Researcher: The target is an AsnC family transcriptional regulator from the Asgard group, possibly a single domain: MSRPTAFVMINAEIGEEEEVLRFLNEDIKVDEAYVVYGVYDLVCKVSSDTMKNLKDMVINQIRQAKGVRSTLTMVIVSK

The starting antibody Fv, numbered sequentially along each chain, is: VH: QVQLVQSGAEVKKPGASVKVSCKASGYNFILFNMHWVRQAPGQGLEWMGRIILHIGDTKYAPRLQDRVTMTRDTSTSTVYMELSSLRSEDTAVYYCARGIFRNPDYWGQGTTVTVSS VL: DVVMTQSPLSLPVTLGQPASISCKSSQSLPKKYKYYYLNWFQQRPGQSPRRLIYEASNRDSGVPDRFSGSGSGTDFTLKISRVEAEDVGVYYCMQNLYDPPTFGQGTRLEIK

Predicted structure:
Amino acid sequence: MSRPTAFVMINAEIGEEEEVLRFLNEDIKVDEAYVVYGVYDLVCKVSSDTMKNLKDMVINQIRQAKGVRSTLTMVIVSK
Amino acid sequence: QVQLVQSGAEVKKPGASVKVSCKASGYNFILFNMHWVRQAPGQGLEWMGRIILHIGDTKYAPRLQDRVTMTRDTSTSTVYMELSSLRSEDTAVYYCARGIFRNPDYWGQGTTVTVSS
Amino acid sequence: DVVMTQSPLSLPVTLGQPASISCKSSQSLPKKYKYYYLNWFQQRPGQSPRRLIYEASNRDSGVPDRFSGSGSGTDFTLKISRVEAEDVGVYYCMQNLYDPPTFGQGTRLEIK
């Protein structure tokens, strides 16, 4: 069974995109993360070993991280 | 308040293994990473590895990769470092640390491991 | 492995005078995510290490402003503008750009 996974779209404070990207890649160690051009500033794919840990990471770390204004989360339910 | 409390001193013979524990309190355990750093007597610091707690992902120093294992128990908020096939040069103080890169600076008190014949 | 070379290894200083510690890397440490991956630690006698400076120049919380870091490429410097008695200890630089992270051999700061 693959790990619980979500796509998280992120809007960042102006000028904070690289700091948020570093946090996602180095502190969280998400599967993938990108600075993007469009309605959102970043997108990441994040997995955890349990759904509880995934929700905690999204709600209590990513959404609360310095430089993050808002997030939109899509939990993957099937592939 | 954030605390990292390590297990007590160990004396081991060459060829044995040692498992050092690091119990975290005062914060949400799985949201952060844990590093292990050791210091031989009168010597500098050596990074041993780290574990990313929400996924259990590990990375080890290449010099130690064949002998070191890091695990965690989320139910007790405890990280473990096990070093096998001990040699006299593994005699050191072993530290767990949450904040050696970007995170706030929280280090355990250190665990002395002595390897002697 | 990236070798971090500190100088001097022993640094006796008169109270109130400045101190400067050099850290050189065996290969360039360019920025990643617009930051240098170079840190400085202090280890007071009998204590666990404490981070002083991260990202080459940012003081950690609670670190006095008499400590400052600078540098780029292969050359980094920690400065103490006016040495105080509590500054006695061993200072380490550390790079975390290339795996594995590596420390310098340490600089022992002592009061004359």

Where do they meet?

Modeller: All structures and outcomes here are computed predictions, not measurements. The heavy chain covers target D27 to K29, S48, D49 and the helix from N53 to Q61. The light chain faces a charged target helix bearing E18, E19, R22 and E26. This design is our initial template.

Researcher: What does light-chain Y to R at position 33 do?

Modeller: The predicted effect is neutral, so the template stays. This CDR-L1 tyrosine lies against target L21, R22 and E26 and hydrogen-bonds to N25. Arginine only grazes target E16, but new heavy-chain contacts may compensate.

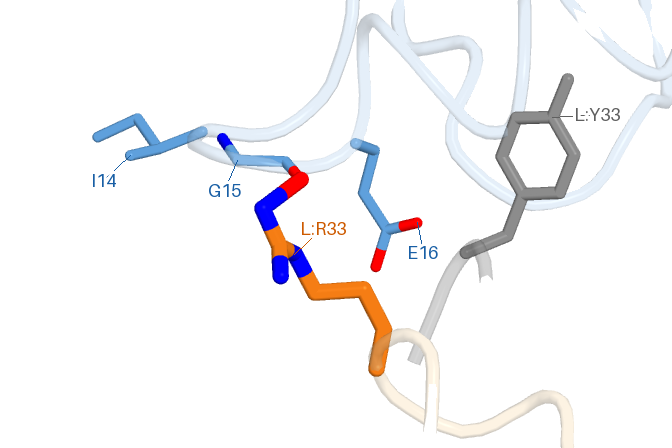
Light-chain Y to R at position 33 near target E16, with the old side chain gray and overlaid on the new pose, the new one orange and the target blue. Each close-up shows one of several predicted models, with close polar atoms joined by dashes; the text follows the consensus of the predictions, so the two can differ.

Researcher: And heavy-chain I to D at position 30?

Modeller: A large predicted loss. The CDR-H1 isoleucine rests on target N53, while the variant cannot be placed reliably. A charge may be unwelcome there, near target D56.

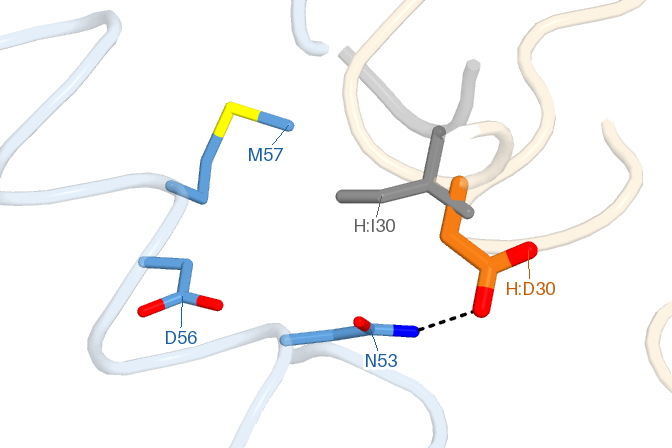
Heavy-chain I to D at position 30, with target N53, D56 and M57.

Researcher: Heavy-chain H to R at position 54, with light-chain Y to A at position 35?

Modeller: The modelled interface deteriorates sharply, leaving no dependable pose. In CDR-H2, H54 hydrogen-bonds to target S48 and the I28 and D49 backbones, while light-chain Y35 bonds to target E19. Either change could be responsible.

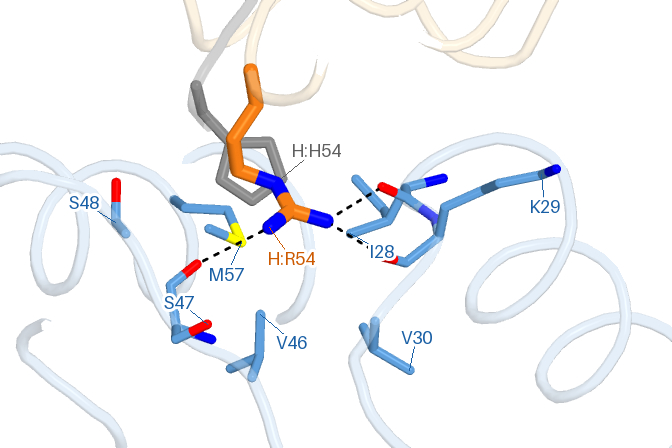
Heavy-chain H to R at position 54, with target I28, S48 and M57.

Researcher: Heavy-chain N to S at position 33?

Modeller: The predicted effect is negative. The CDR-H1 asparagine hydrogen-bonds to the target D27 backbone. Serine, perhaps too short, makes no lasting contact, and the antibody shifts.

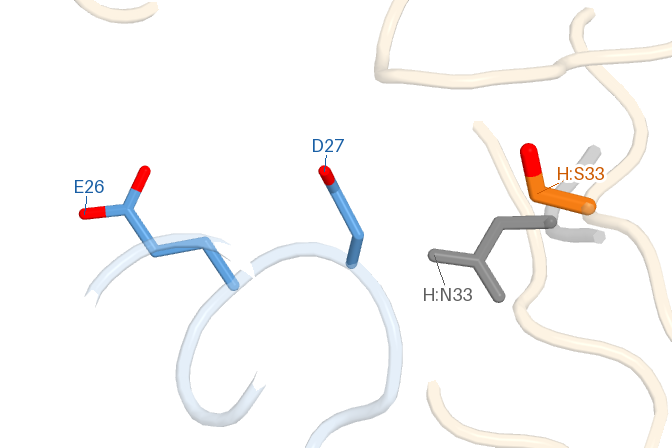
Heavy-chain N to S at position 33, with target E26 and D27.

Researcher: What about heavy-chain I to L at position 30 and F to Y at position 32?

Modeller: A large predicted loss, with the pose uncertain. In the template, I30 meets target N53 and F32 only brushes target Q61. Isoleucine's shape may matter, but this step doesn't isolate it.

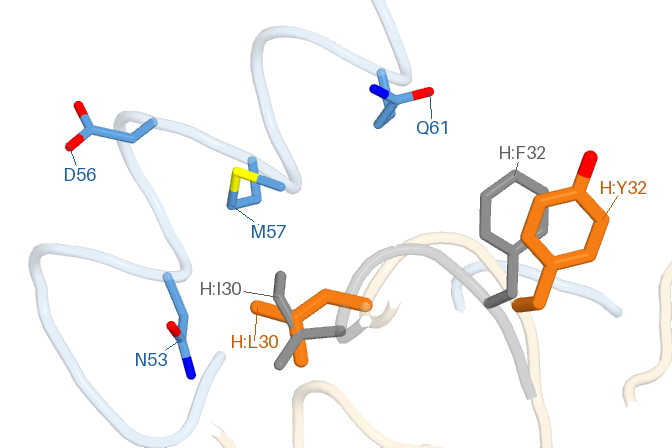
Heavy-chain I to L at position 30 and F to Y at position 32, with target N53 and Q61.

Researcher: Heavy-chain F to S at position 32 and I to Y at position 55?

Modeller: The modelled interface deteriorates. Serine makes no stable contact. In CDR-H2, tyrosine still lies against target R3 and S48, but the backbone hydrogen bond to R3 disappears. Their shares are unclear.

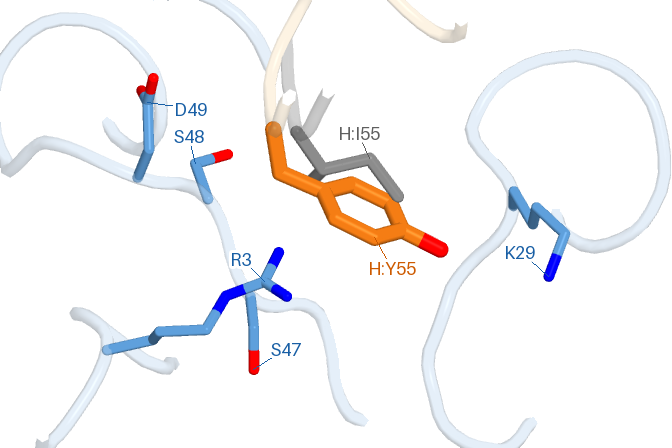
Heavy-chain I to Y at position 55, with target R3 and S48.

Researcher: Heavy-chain H to M at position 54, with light-chain E to D at position 55?

Modeller: The predicted effect is strongly negative, and no reliable pose emerges. Methionine cannot supply histidine's side-chain hydrogen bonds, and shortening the CDR-L2 glutamate may strain its salt bridge to target R22.

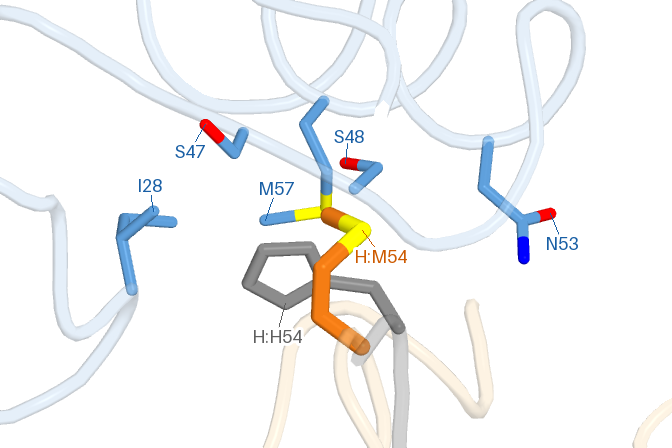
Heavy-chain H to M at position 54, overlaid on the earlier pose, with target I28, S48 and M57.

Researcher: Heavy-chain I to V at position 52?

Modeller: A predicted loss. This CDR-H2 isoleucine sits against target K29, whereas valine only skims D27 to K29. The extra carbon probably helps fill the gap.

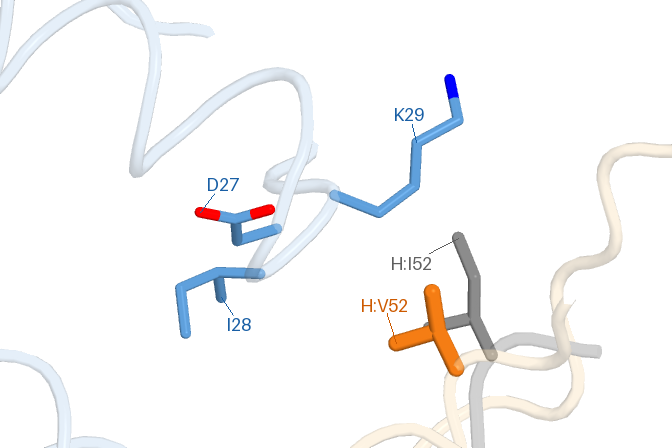
Heavy-chain I to V at position 52, with target D27, I28 and K29.

Researcher: Heavy-chain I to Q at position 100?

Modeller: The modelled interface improves, and this becomes the template. The CDR-H3 isoleucine has no consistent partner, while glutamine's amide hydrogen-bonds to target Q61. That plausibly helps, as may new contacts from heavy-chain N28 to target D56 and heavy-chain F101 to target F23.

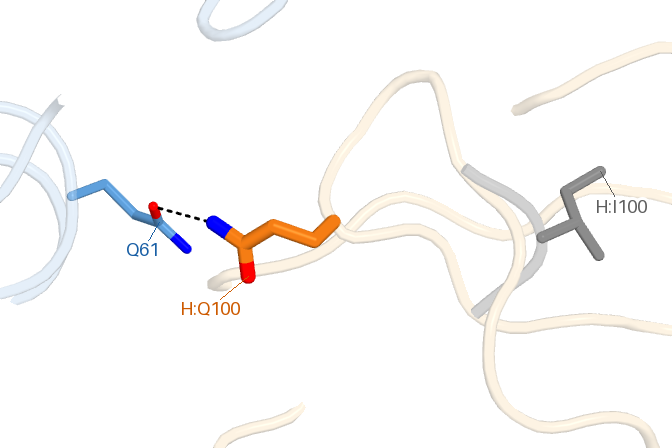
Heavy-chain I to Q at position 100 beside target Q61, with the old binder overlaid on the new pose.

Researcher: Heavy-chain I to K at position 55?

Modeller: The predicted effect is negative. Lysine trades contact with target K29 for a salt bridge to D31. However, heavy-chain H54, R72 and Q100 lose bonds to target S48, D49 and Q61 respectively, which may outweigh it.

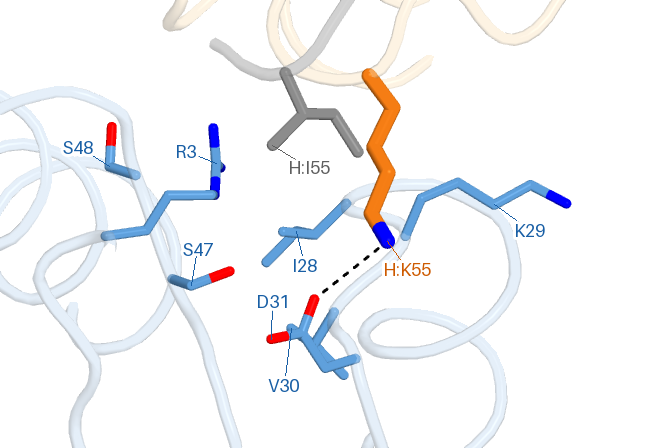
Heavy-chain I to K at position 55, with target K29 and D31.

Researcher: Heavy-chain F to Y at position 32 and N to D at position 103?

Modeller: A predicted loss. Neither position engages the target much, before or after, so direct contacts don't explain it. Heavy-chain F101 does leave target I28 and Q61, suggesting an indirect effect.

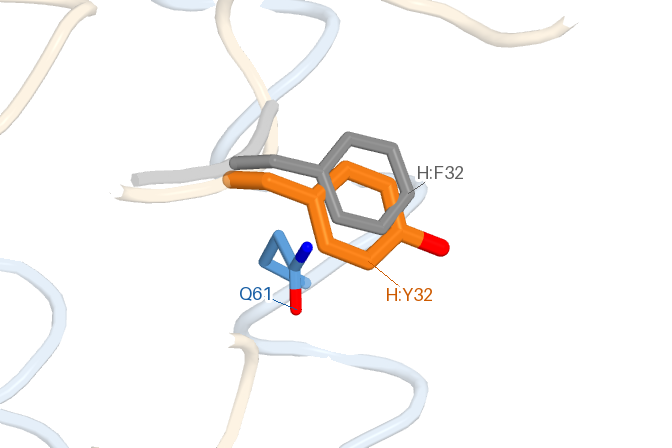
Heavy-chain F to Y at position 32, with target Q61.

Researcher: Heavy-chain L to F at position 31, with light-chain Y to F at position 35?

Modeller: The modelled interface deteriorates. In CDR-H1, F31 keeps leucine's contacts with target D56, M57, N60 and Q61. The light-chain ring moves from target K66 to E19 and R22. Lost hydrogen bonds from heavy-chain N28 and Q100 may be the cost.

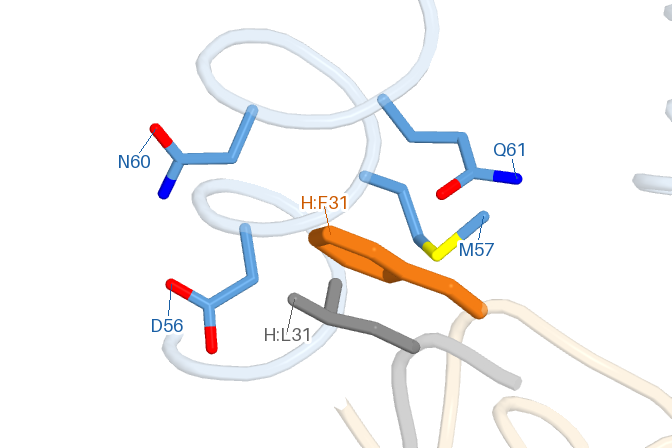
Heavy-chain L to F at position 31, with target D56, M57, N60 and Q61.

Researcher: Heavy-chain L to R at position 31 and I to K at position 55?

Modeller: A predicted gain, and both enter the template. The antibody repositions, and R31 gives up leucine's contacts with target D56, M57 and N60 for a salt bridge to D27, still touching Q61. K55 bridges to target D31 and hydrogen-bonds to R3 and the K29 backbone. Since lysine alone is unfavorable, arginine appears to tip the balance, though it is untested by itself.

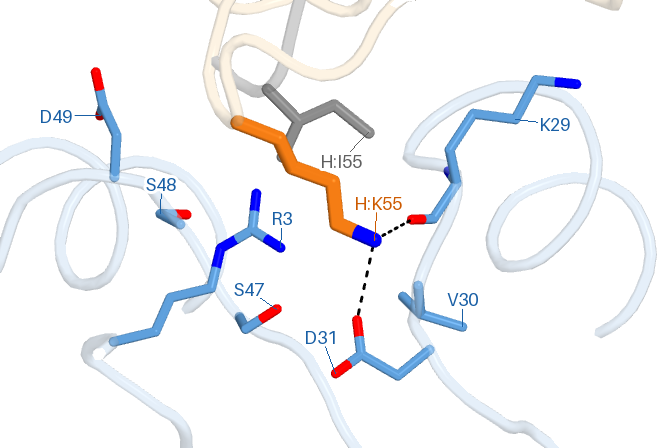
Heavy-chain I to K at position 55, with target R3, K29 and D31.

Researcher: Heavy-chain R to H at position 102, with light-chain Y to T at position 33?

Modeller: A large predicted loss. In CDR-H3, histidine lacks arginine's salt bridge to target E26. Threonine touches only target E19, abandoning tyrosine's broad hold on the helix. The pose moves too, and either change may contribute.

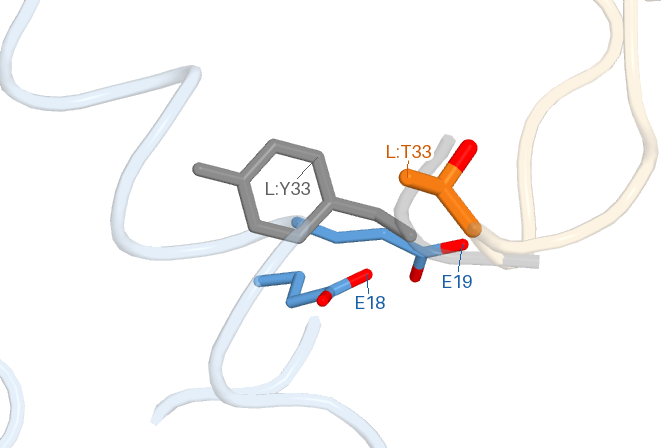
Light-chain Y to T at position 33 near target E18 and E19, with the old binder overlaid on the new pose.

Researcher: Heavy-chain K to E at position 55, with light-chain Y to F at position 33?

Modeller: The modelled interface deteriorates severely, with no trustworthy placement. Glutamate would probably repel target D31, lysine's partner, and phenylalanine lacks the hydroxyl that likely bonds to target N25.

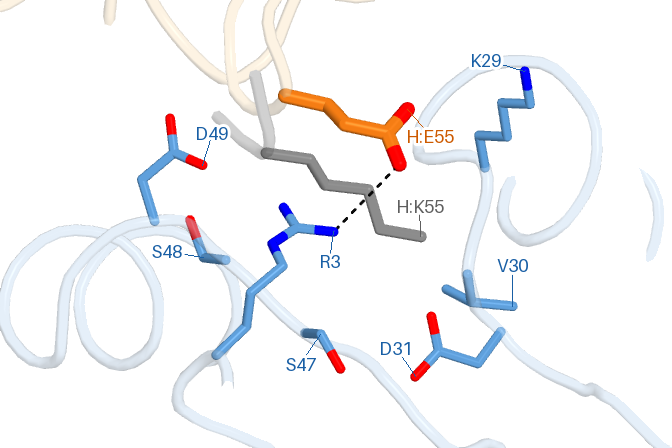
Heavy-chain K to E at position 55, with target R3, K29 and D31.

Researcher: Heavy-chain F to N at position 101, with light-chain Y to E at position 33?

Modeller: The predicted effect is strongly negative. In CDR-H3, asparagine keeps the backbone bond to target D27 but loses contact with F23. Glutamate gives up tyrosine's contacts and sits near target E26, where repulsion is likely.

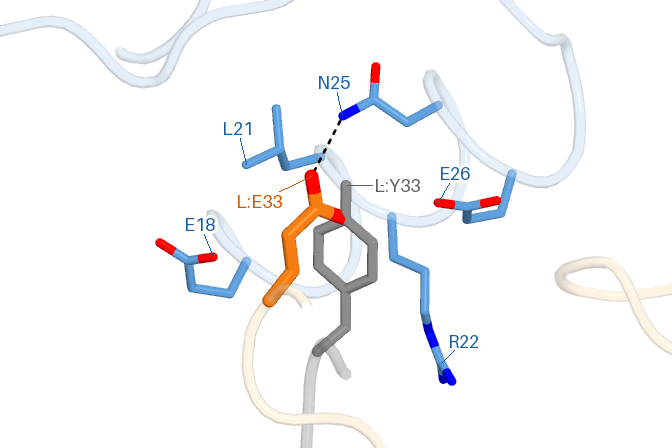
Light-chain Y to E at position 33, with target R22, N25 and E26.

Researcher: Heavy-chain G to F at position 99 and F to S at position 101?

Modeller: The modelled interface improves, and both join the template. Serine exchanges the ring's packing against target R22, F23 and D27 for a hydrogen bond to E26, keeping the backbone bond to D27. F99 has no persistent target partner but might shape CDR-H3. Neither earns sole credit.

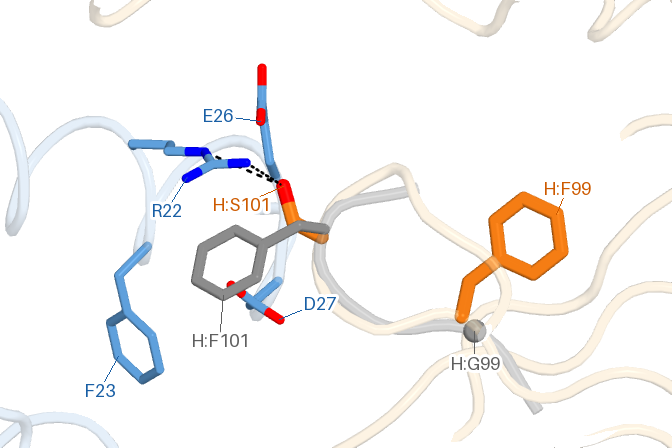
Heavy-chain G to F at position 99 and F to S at position 101, with target F23, E26 and D27.

Researcher: Heavy-chain N to G at position 33 and S to E at position 101?

Modeller: A large predicted loss. Glycine drops asparagine's contacts with target D27 and K29. Glutamate bridges to target R22, but loses serine's bond to E26 and brings negative charge near D27. Both changes may hurt.

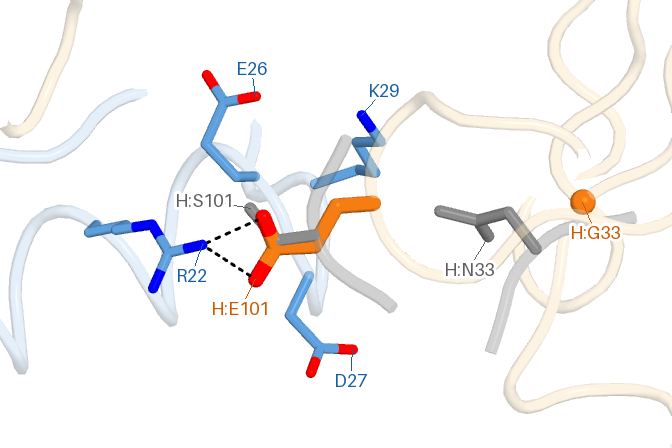
Heavy-chain N to G at position 33 and S to E at position 101, with target R22, E26, D27 and K29.

Researcher: Which design is best overall?

Modeller: The one carrying heavy-chain R31, K55, F99, Q100 and S101, a large predicted gain over the start: VH: QVQLVQSGAEVKKPGASVKVSCKASGYNFIRFNMHWVRQAPGQGLEWMGRIILHKGDTKYAPRLQDRVTMTRDTSTSTVYMELSSLRSEDTAVYYCARFQSRNPDYWGQGTTVTVSS VL: DVVMTQSPLSLPVTLGQPASISCKSSQSLPKKYKYYYLNWFQQRPGQSPRRLIYEASNRDSGVPDRFSGSGSGTDFTLKISRVEAEDVGVYYCMQNLYDPPTFGQGTRLEIK

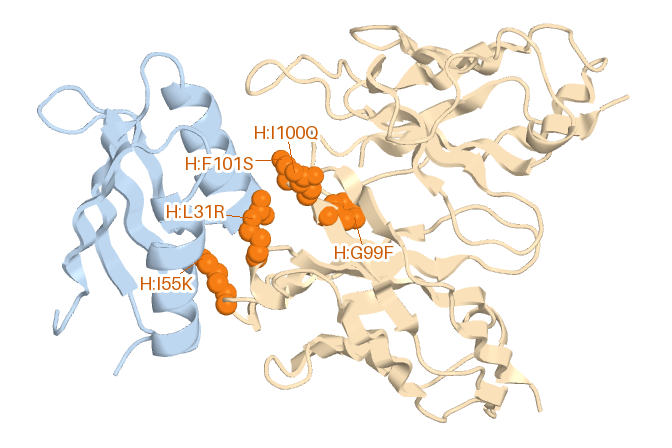
The final complex, with the target pale blue, the binder pale orange and changed side chains as orange spheres.

Researcher: What does this target want from a binder?

Modeller: The predictions favor positive partners for its acidic residues: heavy-chain R31 and K55 together for target D27 and D31, and heavy-chain R102 for target E26. They also favor hydrogen-bonding side chains at heavy-chain N33, H54 and Q100, although Q100's bond doesn't persist, and small, polar S101 alongside F99. Heavy-chain I30 and I52 supply nonpolar packing. Light-chain Y33, Y35 and Y37 cover the charged helix, though arginine is tolerated at 33 in the starting design.

They argue against shortening heavy-chain N33 or I52, or putting an acid at heavy-chain 30. Paired changes also caution against replacing heavy-chain H54, and against acids at heavy-chain 55 and 101 or light-chain 33. A new salt bridge alone doesn't ensure a predicted gain, so weigh it against the contacts it displaces.